The target is bacterial glucosamine-6-phosphate deaminase.

Target sequence: MNIKEIKKEALLARICATRQIMGEDAAQAAAESINQLLKEKEEINILFAAAPSQNEFLAALQKYALPWNRIHALHMDEYIGLQADAPQRFGNYLKEHIFAALPFKSIHYLYIEGASPENICTHYEEVLQKHPIDIVFMGIGENGHIAFNDPHVALFDDPQQVKVVLLDEVCRTQQVHDGCFSSLEKVPQQAVTITIPVMMKATRIFCIVPGKPKANAVKETLYGPVSTTCPASILRTHPHATLYCDRDSASLLSI

Starting binder, a 65-residue minibinder: MTEAELDDLRDRFGDHLEFVARRNGWGERAREIYAASFELMSPRRRARFLDRAEEKQAEHEREDQ

Nothing here was tested at the bench: the structures and the effects on binding alike are a model's predictions.

## Trial 1: Asn24Tyr and Arg45Thr

Two changes came together, Asn24Tyr on the binder's first helix and Arg45Thr on its third. The pair was predicted to rank far worse than the starting design, which therefore remained the best design so far. In that design, the binder's Asn24 packed against the target's Asp157. Arg45 did more: it lay against Glu118, formed a salt bridge with Glu125, and hydrogen-bonded through its side chain to the backbone of Val162. With both changes in, the model could not place the binder with confidence, so there are no new contacts to read. Threonine is short and uncharged, so it probably could not replace the salt bridge, but Tyr24 may share the blame.

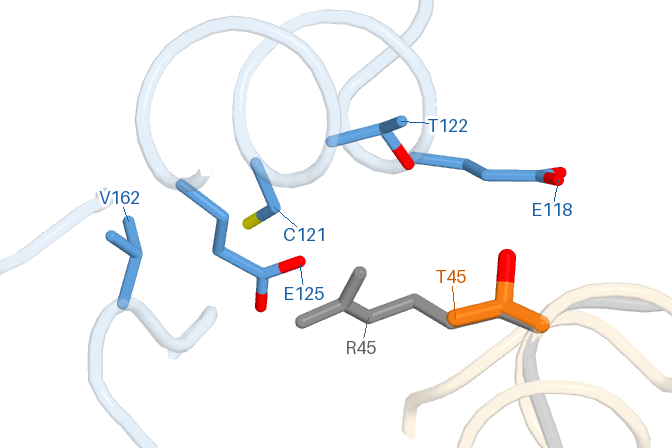
Arg45Thr laid onto the earlier design's pose, with the old side chain in gray, the new one in orange, and target residues including Glu118, Glu125 and Val162 in blue. Here and below, any dashes link polar atoms that lie close in one sampled model; only those that persist from model to model count as bonds in the text.

## Trial 2: Tyr34Phe and Arg44Tyr

Next, still from the starting design, came Tyr34Phe on helix 2 and Arg44Tyr on helix 3. Together they were computed to be very unfavorable, and neither was kept. The binder's Tyr34 had rested on Leu155, Pro159 and Gln160 of the target, while Arg44 only grazed Glu118. Again the model lost its confident placement. Phenylalanine differs from tyrosine only by a missing hydroxyl, and Arg44 had little contact to lose, so the old contacts do not explain so large a drop.

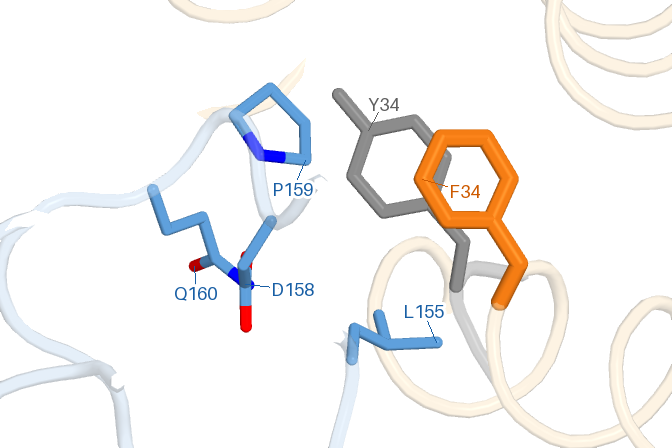
Tyr34Phe beside the target's Leu155, Asp158, Pro159 and Gln160.

## Trial 3: Leu40Asn and Arg45Lys

This trial paired Leu40Asn, on helix 2, with Arg45Lys, on helix 3. By prediction the variant ranked far worse, and the starting design stood. Leu40 had packed on two hydrophobic target residues, Val165 and Leu166; Arg45 had its contacts with Glu118, Glu125 and Val162. No confident arrangement survived the changes. Lysine keeps arginine's positive charge, so a lost charge at 45 cannot be the reason. Polar asparagine may simply have suited the hydrophobic pair badly, though the two changes were never separated.

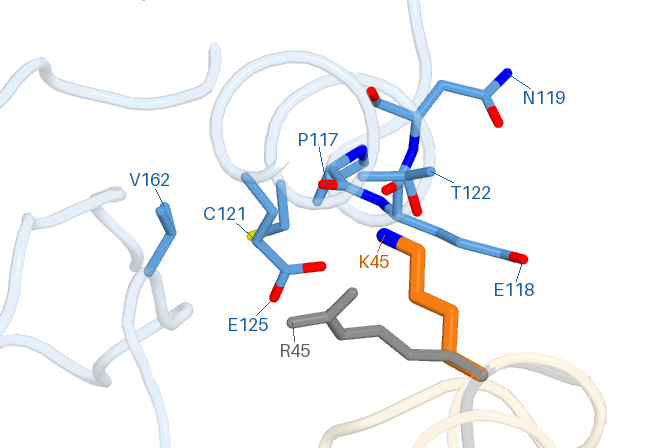
Arg45Lys laid onto the earlier design's pose, near the target's Glu118, Thr122, Glu125 and Val162.

## Trial 4: Ser37Asp and Arg45Tyr

Here Ser37Asp, on helix 2, joined Arg45Tyr, on helix 3. The model ranked the pair far worse than the best design so far, which was left unchanged. Ser37 had hydrogen-bonded to the target's Gln160, and Arg45 held the same three partners as before. Once more, no trustworthy pose came back. Tyrosine has no positive charge to pair with Glu125, which may have contributed; what Asp37 did on its own cannot be told.

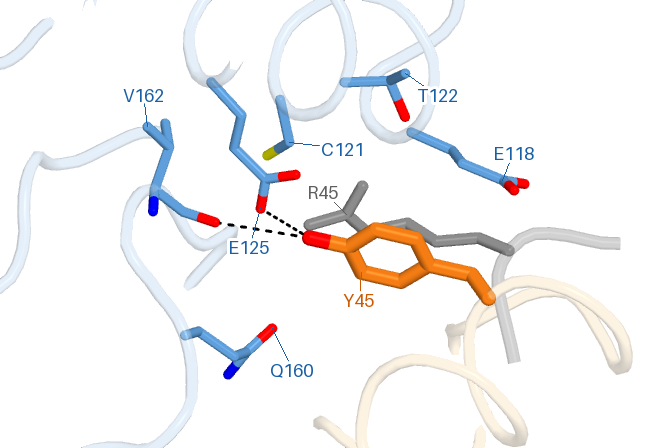
Arg45Tyr near the target's Glu118, Glu125, Gln160 and Val162.

## Trial 5: Ala30Lys and Tyr34Phe

Ala30Lys and Tyr34Phe both sit on helix 2. This pair was predicted to rank worse, though not drastically so, and the starting design was retained. Ala30 had only brushed Leu155. Lys30 packed on the target's His152, hydrogen-bonded to Thr228, and reached the backbone of Pro151 and Ala154. Phe34 kept Leu155 but let go of Pro159 and Gln160. The whole binder also shifted: Arg29, Arg45 and Arg48 gained polar contacts, while Val20, Asn24 and Trp26 lost packing on Pro159 or Asp157. With so much gained, the contacts alone do not account for the poorer ranking.

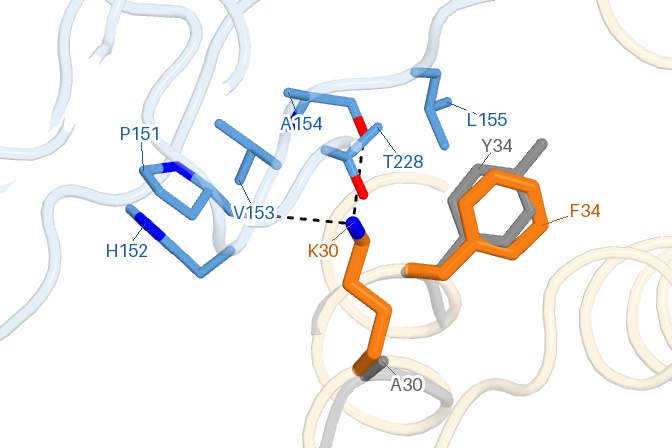
Ala30Lys and Tyr34Phe in the new pose, with the old binder laid onto it, near the target's His152, Ala154, Leu155 and Thr228.

## Trial 6: Lys56Ile and His60Gln

Both changes in this trial, Lys56Ile and His60Gln, fall on helix 3. The variant was computed to be favorable, ranking better than the starting design, and it became the best design so far. Neither original residue had a steady contact with the target. Ile56 now packed on Asp157 and Pro159, and Gln60 hydrogen-bonded to Asp157. The binder shifted here too. Ser42 gained a hydrogen bond from its own backbone to Glu118, Arg45 one to Gln160, and Arg48 a salt bridge with Glu125. Val20, Asn24 and Trp26 lost the same contacts as in the previous trial. Isoleucine is hydrophobic, which plausibly suits Pro159, but the credit belongs to the pair.

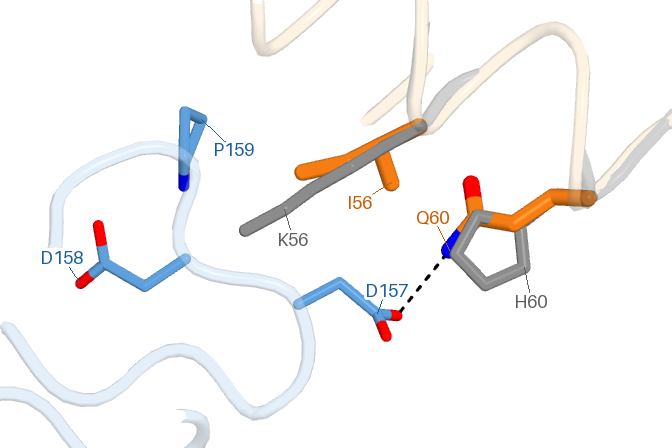
Lys56Ile and His60Gln in the new pose, with the old binder laid onto it, near the target's Asp157, Asp158 and Pro159.

## Trial 7: Arg45Met and Gln60Glu

Working now from the improved design, this trial made Arg45Met and Gln60Glu, both on helix 3. The prediction was far worse, so Arg45 and Gln60 stayed. Arg45 had been touching Glu118, Glu125, Gln160 and the backbone of Val162, and Gln60 had been hydrogen-bonded to Asp157. The confident pose disappeared. Charge offers a likely reason at both sites: methionine cannot pair with Glu125, and Glu60 would bring a negative charge towards the target's Asp157.

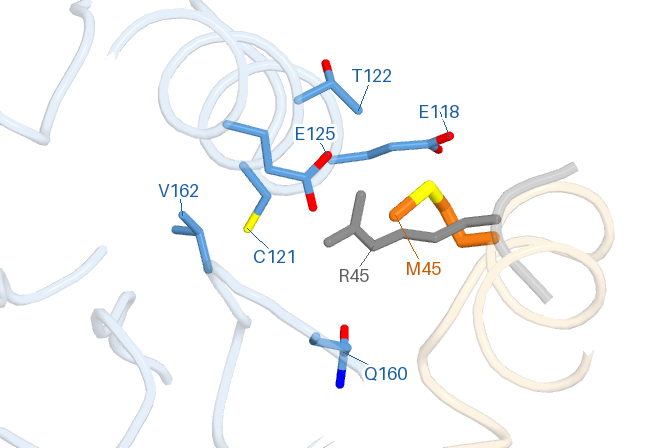
Arg45Met near the target's Glu118, Glu125, Gln160 and Val162.

## Trial 8: Met41Leu and Phe49Met

Met41Leu lies in the loop before helix 3, and Phe49Met on that helix. The model saw practically no difference in ranking, and the changes were not carried forward. Residue 41 grazed Glu118 and Gln160 before and after. Met49 packed on the target's Pro159 and Gln160, just as Phe49 had. Nearby, Arg45 exchanged its hydrogen bond to Gln160 for one to Thr122. Both new side chains are hydrophobic like the old ones, which probably explains why so little moved.

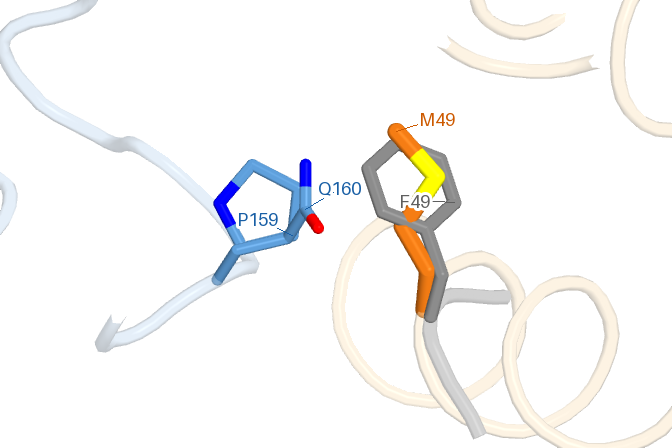
Phe49Met beside the target's Pro159 and Gln160.

## Trial 9: Phe49Trp and Gln60Lys

Position 49 came up again, as Phe49Trp, together with Gln60Lys; both are on helix 3. The pair was predicted to be far worse, and the best design so far held its place. Trp49 still packed on Pro159 and Gln160, but Lys60 lost the hydrogen bond to Asp157 and found no steady partner. The binder shifted as well. Asn24, Arg29 and Ile33 picked up contacts, while Ser42 lost its backbone bond to Glu118, Arg45 its bond to Gln160, and Arg52 its packing on Pro159. Tryptophan's extra bulk may have pushed the pose, but Lys60 could equally be involved.

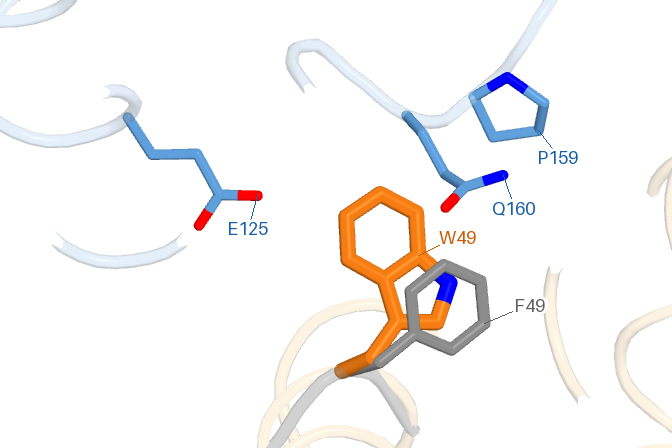
Phe49Trp in the new pose, with the old binder laid onto it, near the target's Glu125, Pro159 and Gln160.

## Trial 10: Ser42Ala and Arg48Met

Ser42Ala, in the loop before helix 3, was combined with Arg48Met on the helix itself. By the model's reckoning this ranked far worse, and both original residues were retained. Ser42 had held the target's Glu118 with two hydrogen bonds, one from its backbone and one from its side chain; Ala42 merely packed there. Arg48 had formed a salt bridge with Glu125, and Met48 touched nothing steadily. Arg45 also lost its bond to Gln160. The likely reason is lost polar pairing, since neither new side chain can hydrogen-bond or pair with an acid as the old ones did.

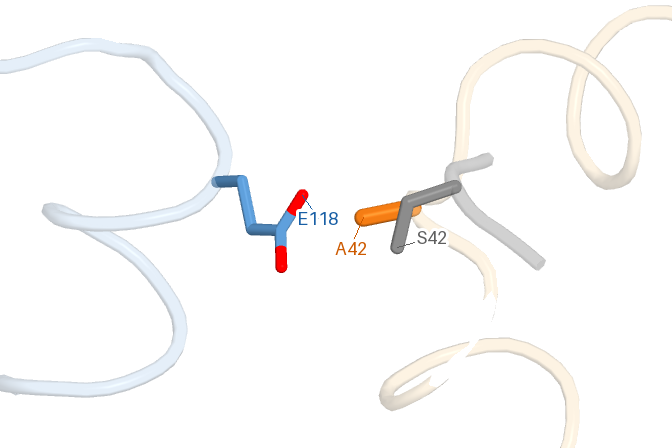
Ser42Ala beside the target's Glu118.

## Trial 11: His16Tyr and Arg29His

This trial combined His16Tyr, on helix 1, with Arg29His, on helix 2. It was computed to be favorable: the variant ranked better and became the best design so far, with both changes carried forward. His16 had just grazed the target's Pro159, and Tyr16 packed on it properly. Arg29 had been only skimming Asp168, whereas His29 packed there and hydrogen-bonded to it. Arg45 gave up its bond to Gln160. Tyrosine's larger aromatic side chain probably offers more surface to the proline, though nothing here separates its share from that of His29.

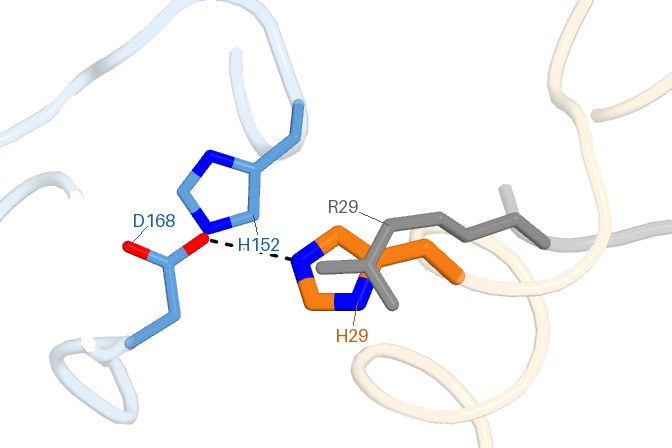
Arg29His near the target's His152 and Asp168.

## Trial 12: Ser37Glu and Arg52Lys

Ser37Glu, on helix 2, arrived with Arg52Lys, on helix 3. Predicted ranking barely moved, and the best design so far was kept as it stood. In the current pose Ser37 only skimmed Val164 and Leu166. Glu37 packed on Val165 and Leu166 and hydrogen-bonded to the backbone of Leu166, yet that brought no visible gain. Lys52 packed on the target's Pro159 as Arg52 had, perhaps because both side chains are long and positively charged.

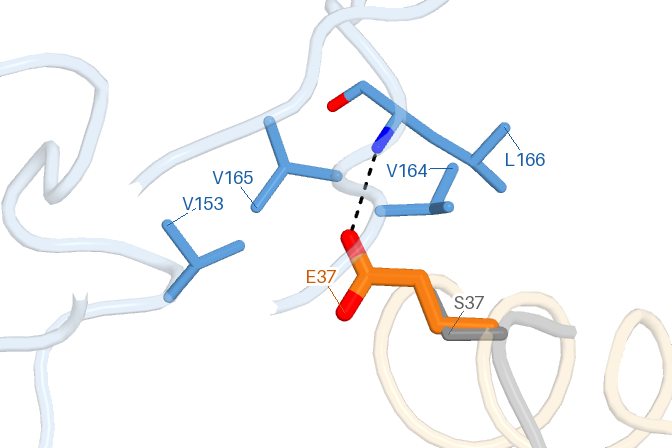
Ser37Glu near the target's Val153, Val164, Val165 and Leu166.

## Trial 13: Arg46Met and Arg52Lys

Arg52Lys returned, this time with Arg46Met, also on helix 3. The two versions were predicted to be about equal, so nothing was carried over. Neither Arg46 nor Met46 had a steady contact with the target, and Lys52 again packed on Pro159. With no partner at 46 to lose, a neutral result there is unsurprising.

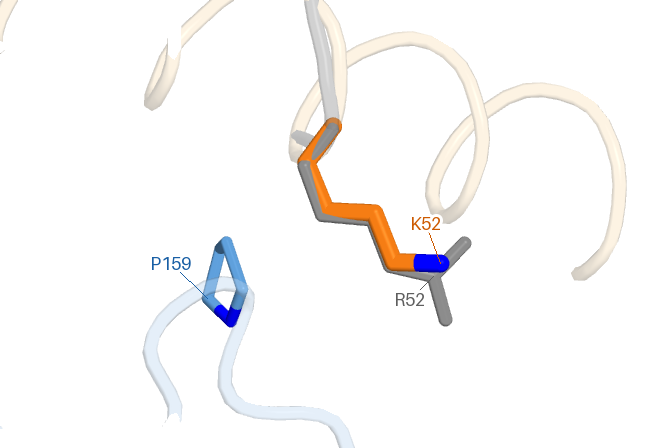
Arg52Lys beside the target's Pro159.

## Trial 14: Ser42Trp and Arg52Val

The loop residue changed again, as Ser42Trp, alongside Arg52Val on helix 3. The forecast was far worse, and the best design so far was untouched. Trp42 packed on the target's Glu118, but both of Ser42's hydrogen bonds to that residue were gone, and Arg45 no longer packed there. Val52 still rested on Pro159. A side chain as bulky as tryptophan may have crowded Arg45, though Val52 cannot be cleared.

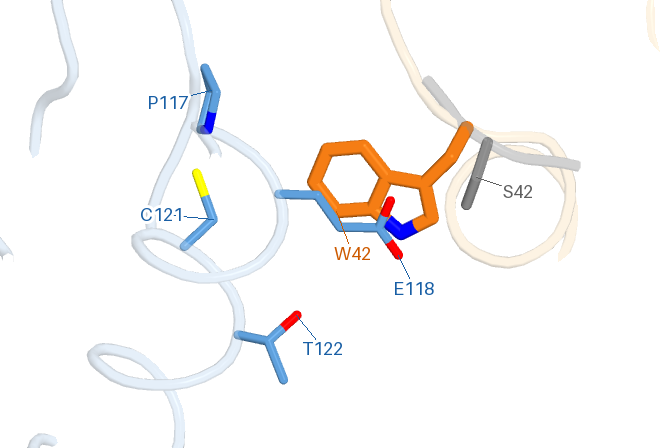
Ser42Trp near the target's Pro117, Glu118, Cys121 and Thr122.

## Trial 15: Ser37Phe and Arg48Tyr

Ser37Phe, on helix 2, and Arg48Tyr, on helix 3, were predicted to rank far worse together, and neither was adopted. Ser37 had made only light contact with Val164 and Leu166, while Arg48 held its salt bridge with the target's Glu125. The model found no placement it could trust. Tyrosine carries no positive charge for Glu125, a plausible part of the problem, but Phe37 may matter too.

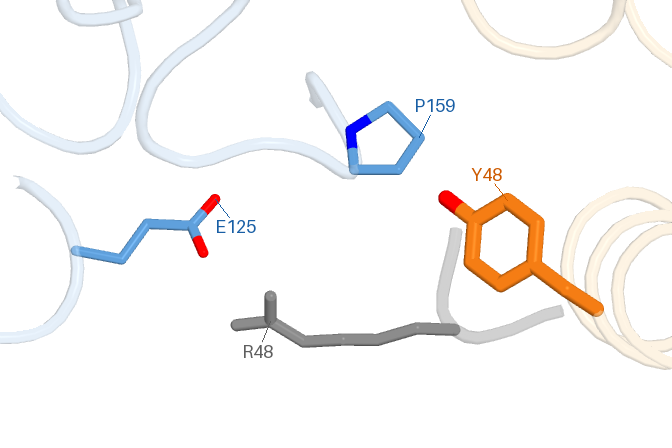
Arg48Tyr laid onto the earlier design's pose, near the target's Glu125 and Pro159.

## Trial 16: Tyr34Arg and Gln60Arg

Two arginines entered here: Tyr34Arg on helix 2 and Gln60Arg on helix 3. The result was computed to be strongly unfavorable, and the best design so far remained in place. On paper there was much to like. Arg34 packed on Val153 and Leu155 and hydrogen-bonded to the backbone of His152, Val153 and Ala154, and Arg60 formed a salt bridge with Asp157. Against that, Val20 lost Leu155, and His29 lost both its contacts with Asp168. Those losses may have contributed, but the contacts do not fully explain so steep a fall.

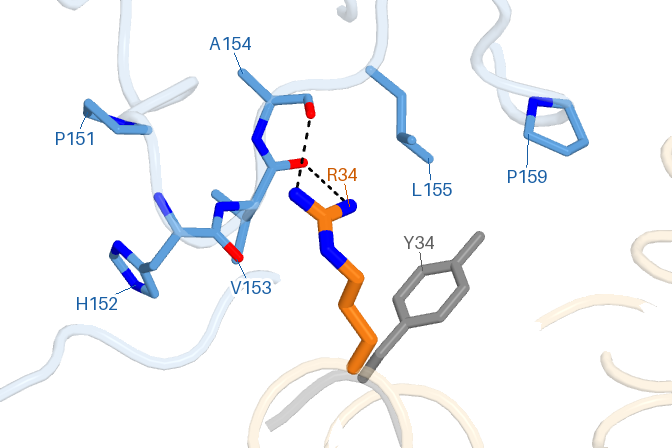
Tyr34Arg near the target's His152, Val153, Ala154 and Leu155.

## Trial 17: Arg52Leu and Ile56Asn

Arg52Leu and Ile56Asn are both on helix 3. The pair was predicted to rank worse, and the best design so far was not replaced. Leu52 hardly met Pro159, where Arg52 had packed. Asn56 hydrogen-bonded to the backbone of Asp157 but lost isoleucine's packing on Asp157 and Pro159, and Tyr16 came away from Pro159 as well. Asparagine is smaller and more polar than isoleucine, so it is probably a poorer match for the proline.

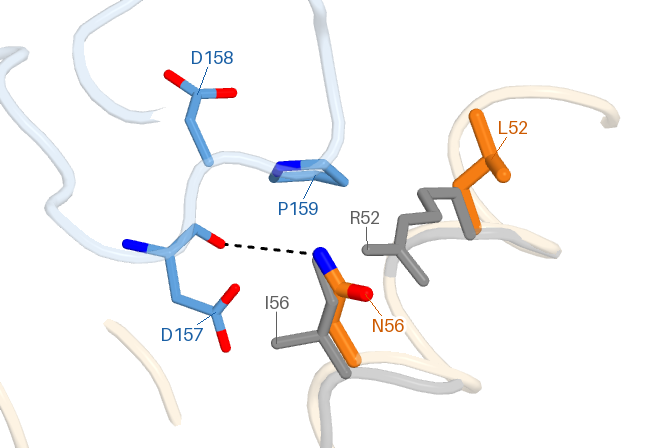
Ile56Asn and Arg52Leu near the target's Asp157, Asp158 and Pro159.

## The best design overall

The best design was the one reached in trial 11, carrying His16Tyr, Arg29His, Lys56Ile and His60Gln. It was predicted to rank far better than the starting binder, with a confidently modelled interface.

Final binder: MTEAELDDLRDRFGDYLEFVARRNGWGEHAREIYAASFELMSPRRRARFLDRAEEIQAEQEREDQ

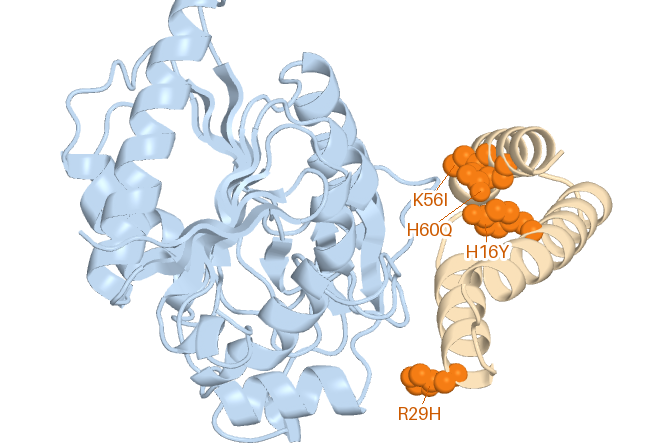
The whole final complex, with the target in pale blue, the binder in pale orange, and the side chains that differ from the start as orange spheres.

## What this target wants from a binder

The predictions favor a hydrophobic patch around the target's Leu155 and Pro159, framed by polar contacts with its acids. For the patch, they favor Tyr16, Tyr34, Phe49 and Ile56. Methionine also served at 49, and lysine could stand in for arginine at 52.

Around the patch, keep arginine at 45 and 48, facing Glu118 and Glu125. Every replacement tried at either position, even lysine at 45, sat in a pair that ranked far worse. Small, polar Ser42 suits Glu118; alanine and tryptophan there both came with large losses. His29 answers Asp168, and Gln60 answers Asp157. Glutamate, lysine and arginine at 60 all belonged to poor pairs.

Positions 41 and 46 look tolerant of the one change each received, and 37 accepted glutamate, though not, in their pairs, aspartate or phenylalanine.

What should be avoided is removing the charge at 45 or 48, putting bulk at 42, or trading hydrophobic packing at 56 for a lone hydrogen bond. Nor should contacts simply be counted: Lys30 and Arg34 gained several, yet their designs fell. Because changes always came in pairs, each of these lessons is a lead rather than a proven rule.